# Side-chain choices in a minibinder for a YCII-related protein

The target is a YCII-related domain-containing protein from leotiomyceta.

Target sequence: MPLFLLSVSYLTFFEEVEKHLPAHIAWLKQQYEQNIYLFFARKVPFTGGVCLAVAESALQMMEITETDPFRTNNVAKYDIQELDLTKINTPMLQEYASD

Starting binder: MTMKEKIRAAAASAETIEDFEKIVKTFRPLILAEVSDPKEANENIGLLAYLYIEFLRENGMTRDELFEKFAV

The two are predicted to dock like this:
Amino acid sequence: MPLFLLSVSYLTFFEEVEKHLPAHIAWLKQQYEQNIYLFFARKVPFTGGVCLAVAESALQMMEITETDPFRTNNVAKYDIQELDLTKINTPMLQEYASD
Amino acid sequence: MTMKEKIRAAAASAETIEDFEKIVKTFRPLILAEVSDPKEANENIGLLAYLYIEFLRENGMTRDELFEKFAV
């Protein structure tokens, strides 16, 4: 199954984006619980996010992202890049996400 | 001073969560009044939000608690 890096960038003032945050958070949780999204992170400064995700094709990945409340309300854009994963440092990545 | 420099200086002065919340309430309307470009305004608000999240983590909030509070 193809792997994708997703970059999400706000298109409007944060105050408009913020109106859709509760719906977006709920949508993100659904993708994570379904094992579609493998991680997500906020950009620094907080101007969007980055996700690692899986889909059957680039077309399906785009179709999934179009259901995001940020997309359905036109407050953010996605940039989608297919990846060939070569190596992962799982212990360090997990430690970085720890409290 | 640039807006980003003002934000960082104010954030550095916060001693309590309540101090930082006052800083957020002060700077959000100030950024909107002084920065007309949406991308630049979002960068300043995004910096403020990042510094607030880091402050909350240093004061004992977990990543899971902060995800529910600030997903983005």

Every structure and binding outcome here is a prediction, with no experimental measurement behind it.

## The binder's arginines and C-terminal end

Design 1 makes two changes to the starting binder, our initial baseline: p.Arg28Lys and p.Arg63Leu. Arg28 forms a salt bridge with target Glu18, and Arg63 hydrogen-bonds to the backbone of target Tyr96, Ala97 and Ser98. The predicted effect on binding is strongly negative. No reliable binding mode emerges. Leucine cannot make those side-chain hydrogen bonds, but either change could be responsible.

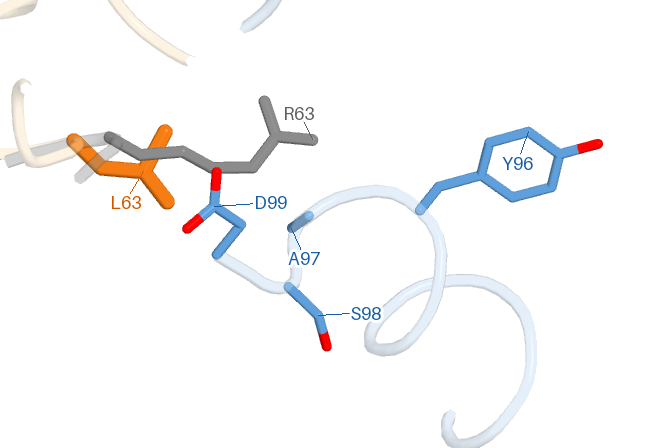
The p.Arg63Leu site beside target Tyr96 to Asp99, with the old side chain gray, the new one orange and target residues blue. Dashes in these pictures mark polar contacts in a single prediction; the discussion ignores those that don't recur across predictions.

Design 2 combines p.Ala71Gly and p.Val72Ala. Ala71 rests on target Ile25, while Val72 only grazes the target. The pair is predicted to be strongly affinity-enhancing and becomes the baseline. The Gly71 backbone hydrogen-bonds to target Arg42, and Ala72 sits against target Phe40. A smaller, more flexible tail may settle in more easily, though neither change can be credited alone.

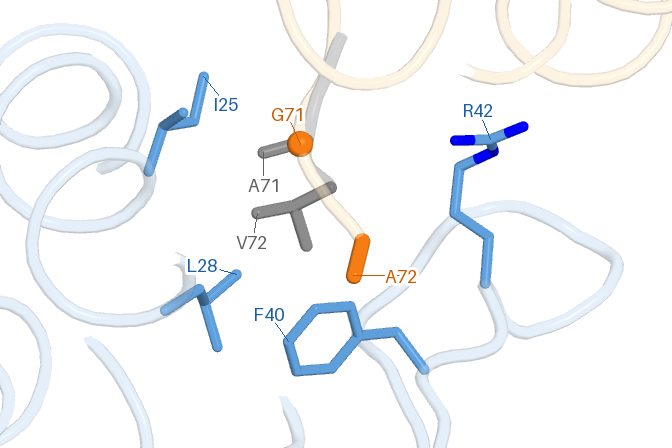
The p.Ala71Gly and p.Val72Ala sites with target Ile25, Leu28, Phe40 and Arg42, the old binder overlaid on the new pose.

Design 3 pairs p.Thr62Arg with p.Ala72Ile, replacing residues that touch target Asp99 and Phe40, respectively. Following these changes, the target is expected to be bound far worse than by the baseline. Arg62 still touches Asp99, but Ile72 meets target Arg42 instead of Phe40. A beta-branched residue may fit poorly at 72, although Arg62 could share the blame.

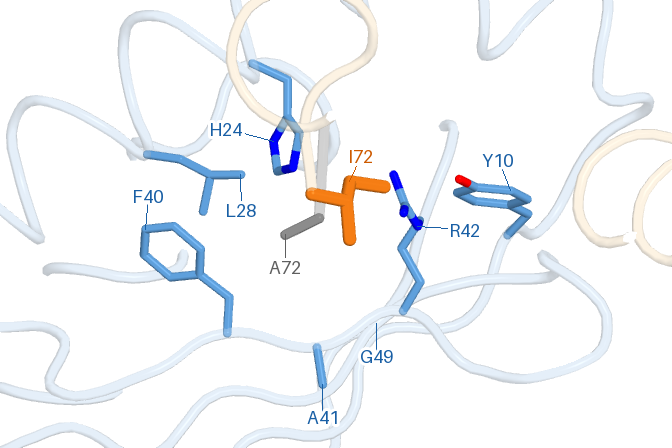
The p.Ala72Ile site among target residues including His24, Phe40 and Arg42.

## Helices 3 and 4

Design 4 carries p.Ile53Asp and p.Phe67Gln. Ile53 lies against target Arg42 and Phe46, and Phe67 against target Ile25, Leu28, Lys29 and Phe40. The binder bearing both is modelled to engage the target much less tightly than the baseline does. Asp53 gains a salt bridge to Arg42, but Gln67 makes little contact, and binder Glu68 loses its bridge to Lys29. The new charge pairing probably cannot repay the lost hydrophobic packing.

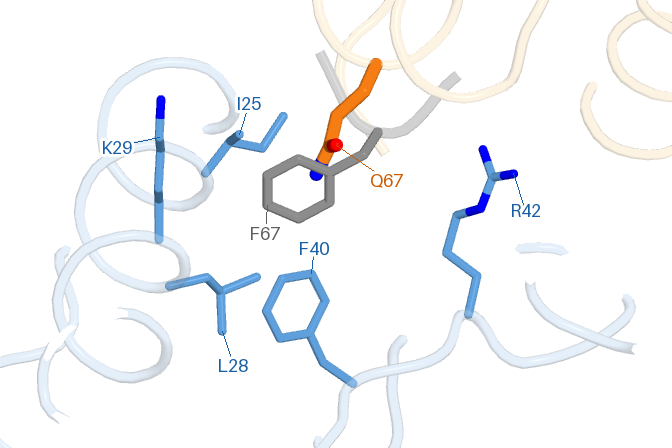
The p.Phe67Gln site with target Ile25, Leu28, Lys29, Phe40 and Arg42.

Design 5 is p.Tyr50Ser, removing a ring that leans on target Val44. This variant is predicted to engage the target more strongly than the baseline, and is carried forward. Ser50 hydrogen-bonds to the backbone of target Phe46. A short polar side chain seems to suit this loop better than a bulky ring.

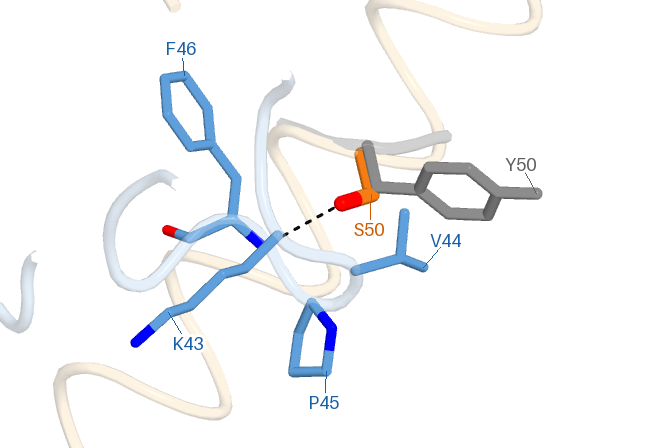
The p.Tyr50Ser site beside the target loop from Lys43 to Phe46.

Design 6 introduces p.Ile45Thr, where isoleucine contacts target Phe14. The computed effect on binding is positive, and the change joins the baseline. Thr45 keeps that contact, while binder Arg28 gains a salt bridge to target Glu15, and binder Leu32 and Pro38 reach target Glu15 and Thr12, respectively. The smaller residue may let its neighbors draw closer.

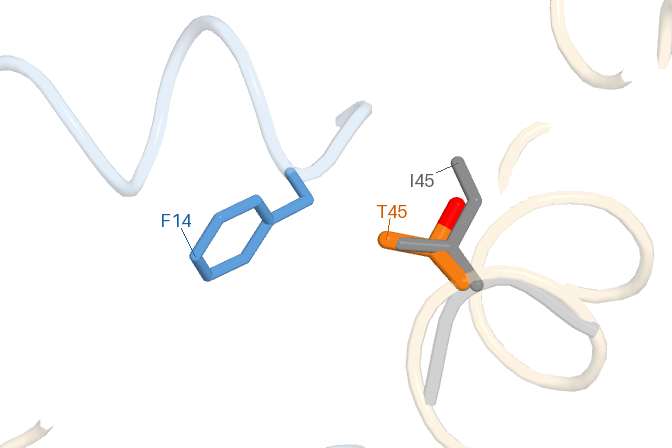
The p.Ile45Thr site next to target Phe14.

Design 7, p.Phe70Ala, trims a ring that only brushes target Leu21, Ile25 and Phe46. The prediction marks it as strongly affinity-reducing. Ala70 still skims Leu21 and Ile25, so the contacts do not explain the drop. Perhaps the ring supports the binder's own structure.

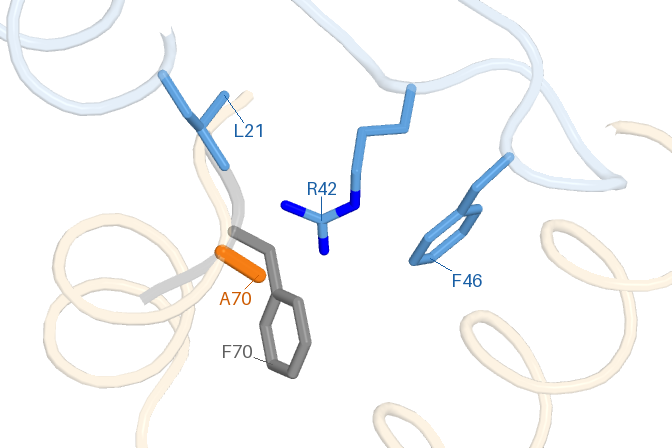
The p.Phe70Ala site with target Leu21, Arg42 and Phe46.

Design 8 makes p.Ala49Ile, at a residue touching target Phe46. After this change, the target is expected to be bound about as well as by the baseline, which keeps alanine. Ile49 meets the same ring, so the extra carbons apparently add little.

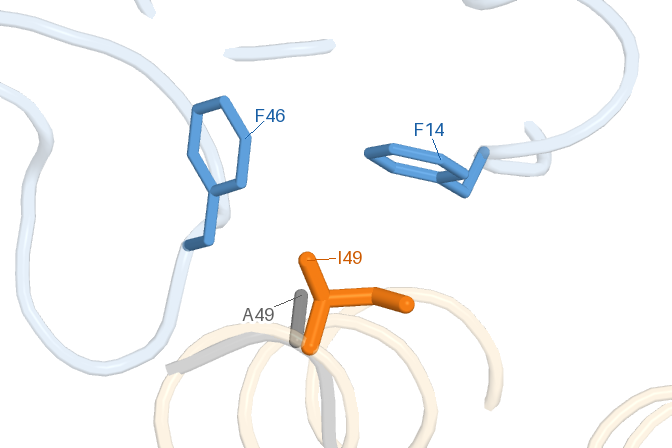
The p.Ala49Ile site with target Phe14 and Phe46.

## Around target Arg42

Design 9 is p.Arg57Lys. Arg57 sits near target Arg42, another positive charge. The binder bearing lysine is predicted to engage the target about as tightly as the baseline, so Arg57 stays. Lys57 remains near Arg42, presumably leaving any repulsion in place.

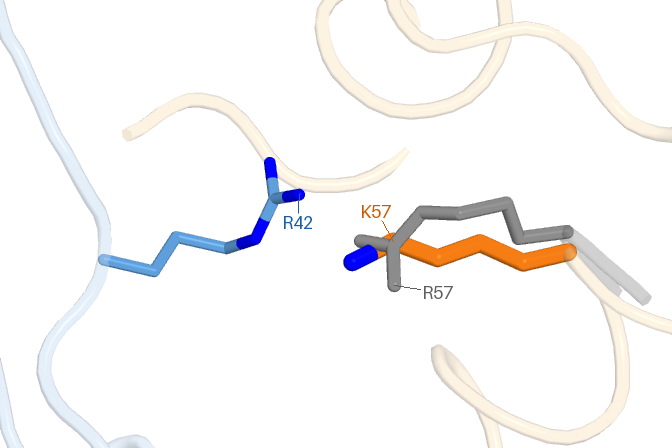
The p.Arg57Lys site near target Arg42.

Design 10, p.Ala72Tyr, enlarges the residue resting on target Phe40. The variant is modelled to bind about as strongly as the baseline and is not kept. Tyr72 hydrogen-bonds to target His24 and nestles among target residues including Leu28, Ala41, Arg42 and Cys51. There is evidently room for a ring, but the cost of ordering and burying it may cancel the gain.

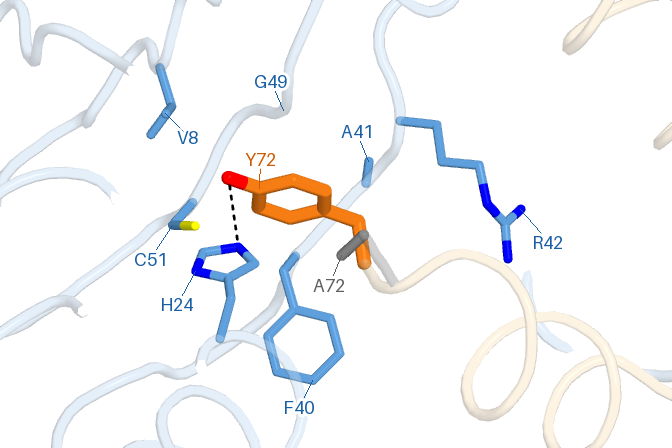
The p.Ala72Tyr site among target residues including His24, Phe40, Arg42 and Cys51.

## Around target Phe14 and Phe46

Design 11 introduces p.Gly46Phe. Binder Gly46 shares a backbone-to-backbone hydrogen bond with target Phe46. The predicted effect on binding is strongly negative. The new ring contacts target Tyr10 and Phe14, but the hydrogen bond disappears, as does the packing of binder Ala49 against target Phe46. Glycine probably allows a close approach that a large side chain prevents.

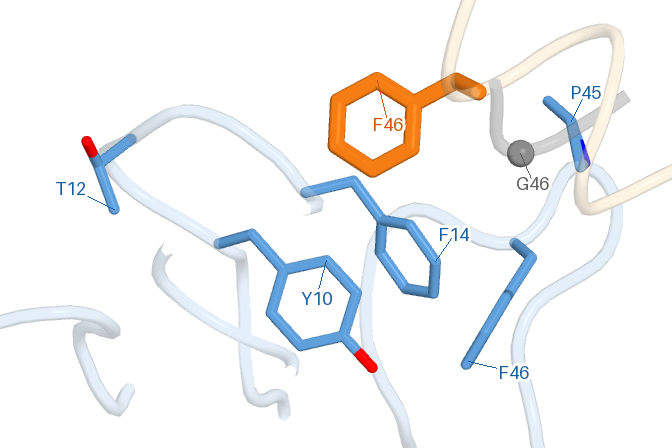
The binder's p.Gly46Phe site with target Tyr10, Thr12, Phe14, Pro45 and Phe46.

Design 12, p.Ala49Met, returns to the alanine against target Phe46. Its computed label is affinity-neutral, and the baseline stands. Met49 reaches target Phe14 as well, while binder Asn42 loses its hydrogen bond to that residue's backbone. Gains and losses may balance.

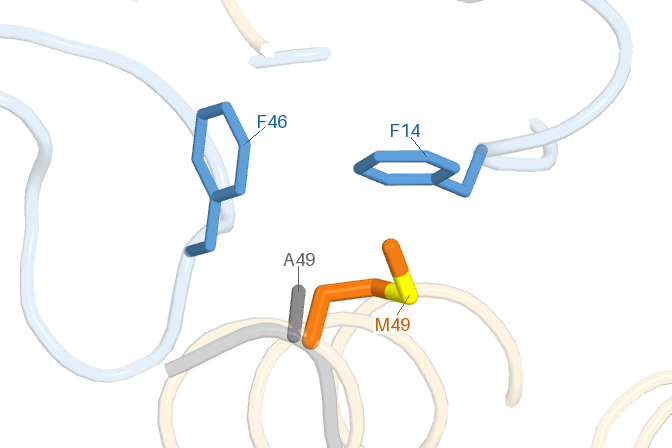
The p.Ala49Met site with target Phe14 and Phe46.

Design 13 combines p.Ala41Arg and p.Asn42Asp. Ala41 touches target Phe13, and Asn42 hydrogen-bonds to the backbone of target Thr12 and Phe14. Following both changes, the target is predicted to be bound far worse than by the baseline. Both new residues make only glancing contact. Aspartate lacks asparagine's hydrogen-bond donor and arginine may be too long, but their effects cannot be separated.

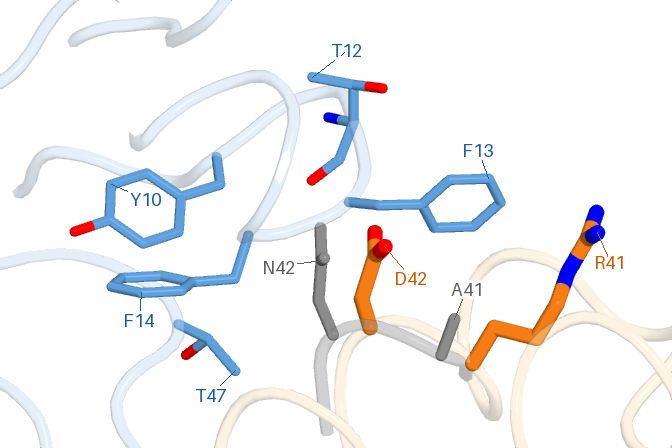
The p.Ala41Arg and p.Asn42Asp sites with target Tyr10, Thr12, Phe13, Phe14 and Thr47.

Design 14 is p.Arg28Ile. Arg28 lies against target Phe14 and forms salt bridges with target Glu15 and Glu18. The binder bearing isoleucine is expected to engage the target far less tightly than the baseline does. Ile28 finds no stable partner, and binder Leu32 loses Glu15. This acidic patch likely calls for both reach and positive charge.

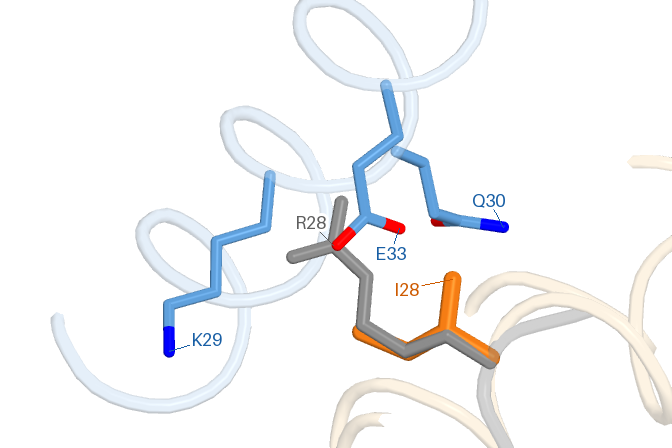
The p.Arg28Ile site with target Lys29, Gln30 and Glu33, the old binder overlaid on the new pose.

Design 15 joins p.Gly46Leu with p.Ala72Phe. Gly46 bonds to the backbone of target Phe46, and Ala72 touches target Phe40. This variant is predicted to engage the target much less strongly than the baseline. The binder shifts, Leu46 meets target Phe14 without the backbone bond, and Phe72 lodges near target His24 and Leu28. Since tyrosine is tolerated at 72 and phenylalanine is not at 46, losing glycine is the likelier cause.

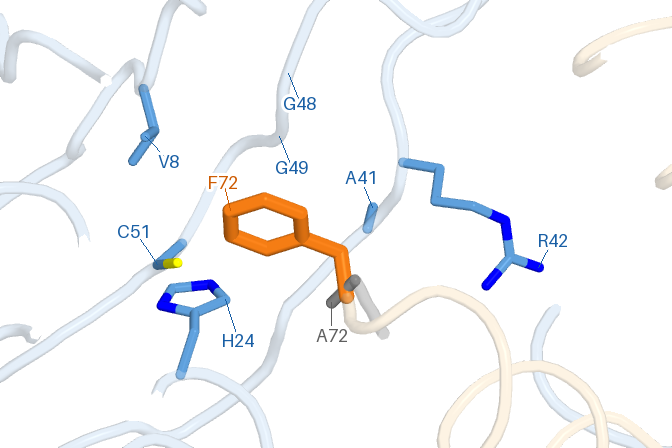
The p.Ala72Phe site among target residues including Val8, His24, Arg42 and Cys51.

## Along helix 4

Design 16 carries p.Phe67Ile and p.Lys69Leu. Phe67 spans target Ile25, Leu28, Lys29 and Phe40, whereas Lys69 hardly reaches target Leu21. The modelled effect on binding is strongly negative. Ile67 retains only Phe40, and Leu69 stays peripheral. Losing the broad ring is a plausible cause, though position 67 is never changed alone.

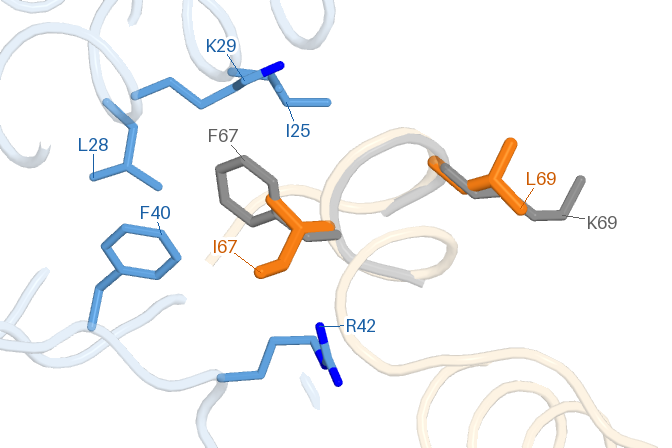
The p.Phe67Ile and p.Lys69Leu sites with target Ile25, Leu28, Lys29, Phe40 and Arg42.

Design 17, p.Phe70Ile, replaces the ring that skims target Leu21, Ile25 and Phe46. It is predicted to be strongly affinity-reducing. Ile70 does pack against target Phe46, so contacts again offer no explanation. Taken with the alanine result, this suggests that the ring's shape matters beyond its hydrophobicity.

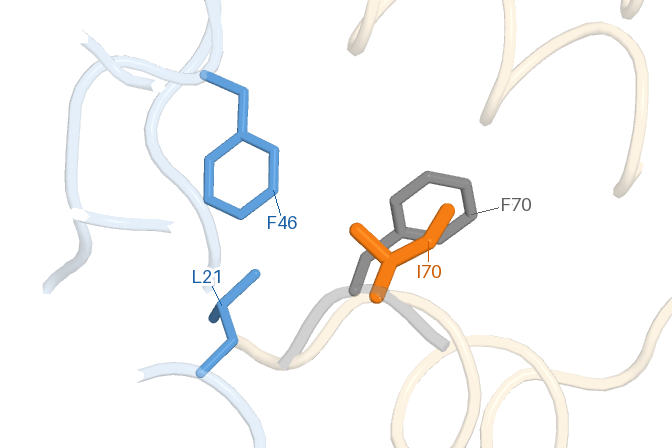
The p.Phe70Ile site with target Leu21 and Phe46.

Design 18 is p.Arg63Lys. Arg63 hydrogen-bonds to the backbone of target Tyr96 and Ser98 and contacts target Ala97 and Asp99. Following this change, the target is expected to be bound about as well as by the baseline, which keeps arginine. Lys63 trades the Ser98 bond for packing and preserves the rest, so either long, positively charged donor appears to serve.

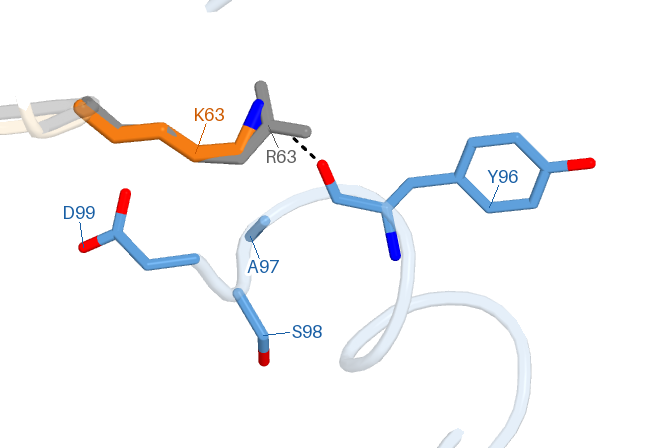
The p.Arg63Lys site beside target Tyr96 to Asp99.

## The whole interface

The best binder overall is design 6, which carries p.Ile45Thr, p.Tyr50Ser, p.Ala71Gly and p.Val72Ala. It is predicted to bind far better than the start, through a confidently modelled interface.

Its sequence: MTMKEKIRAAAASAETIEDFEKIVKTFRPLILAEVSDPKEANENTGLLASLYIEFLRENGMTRDELFEKFGA

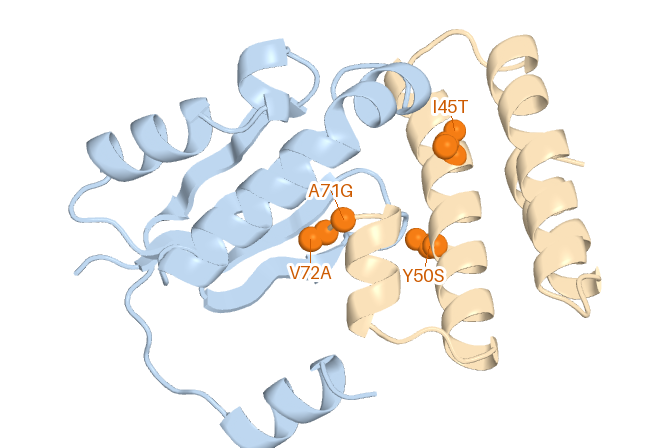
The whole final complex, with the target pale blue, the binder pale orange and side chains that differ from the start as orange spheres.

The predictions favor a binder that gets close to the backbone of the target's loops. That means Gly46 and Ser50 bonding to target Phe46, Asn42 bonding to target Thr12 and Phe14, and a compact threonine at 45. They also favor long, positively charged side chains at two places: arginine at 28 for target Glu15 and Glu18, and arginine or lysine at 63 for the target's C-terminal end.

On helix 4, they favor Phe67 over the patch around target Leu28 and Phe40, and Phe70 despite its light contact, followed by a small Gly71 and Ala72 tail. Extra bulk at binder position 49, or tyrosine at 72, brings no predicted gain. The changes to avoid are a large side chain at 46, a short hydrophobic one at 28 and loss of the ring at 70. Paired changes also argue, less firmly, against losing the ring at 67, aspartate at 42 and beta-branching at 72.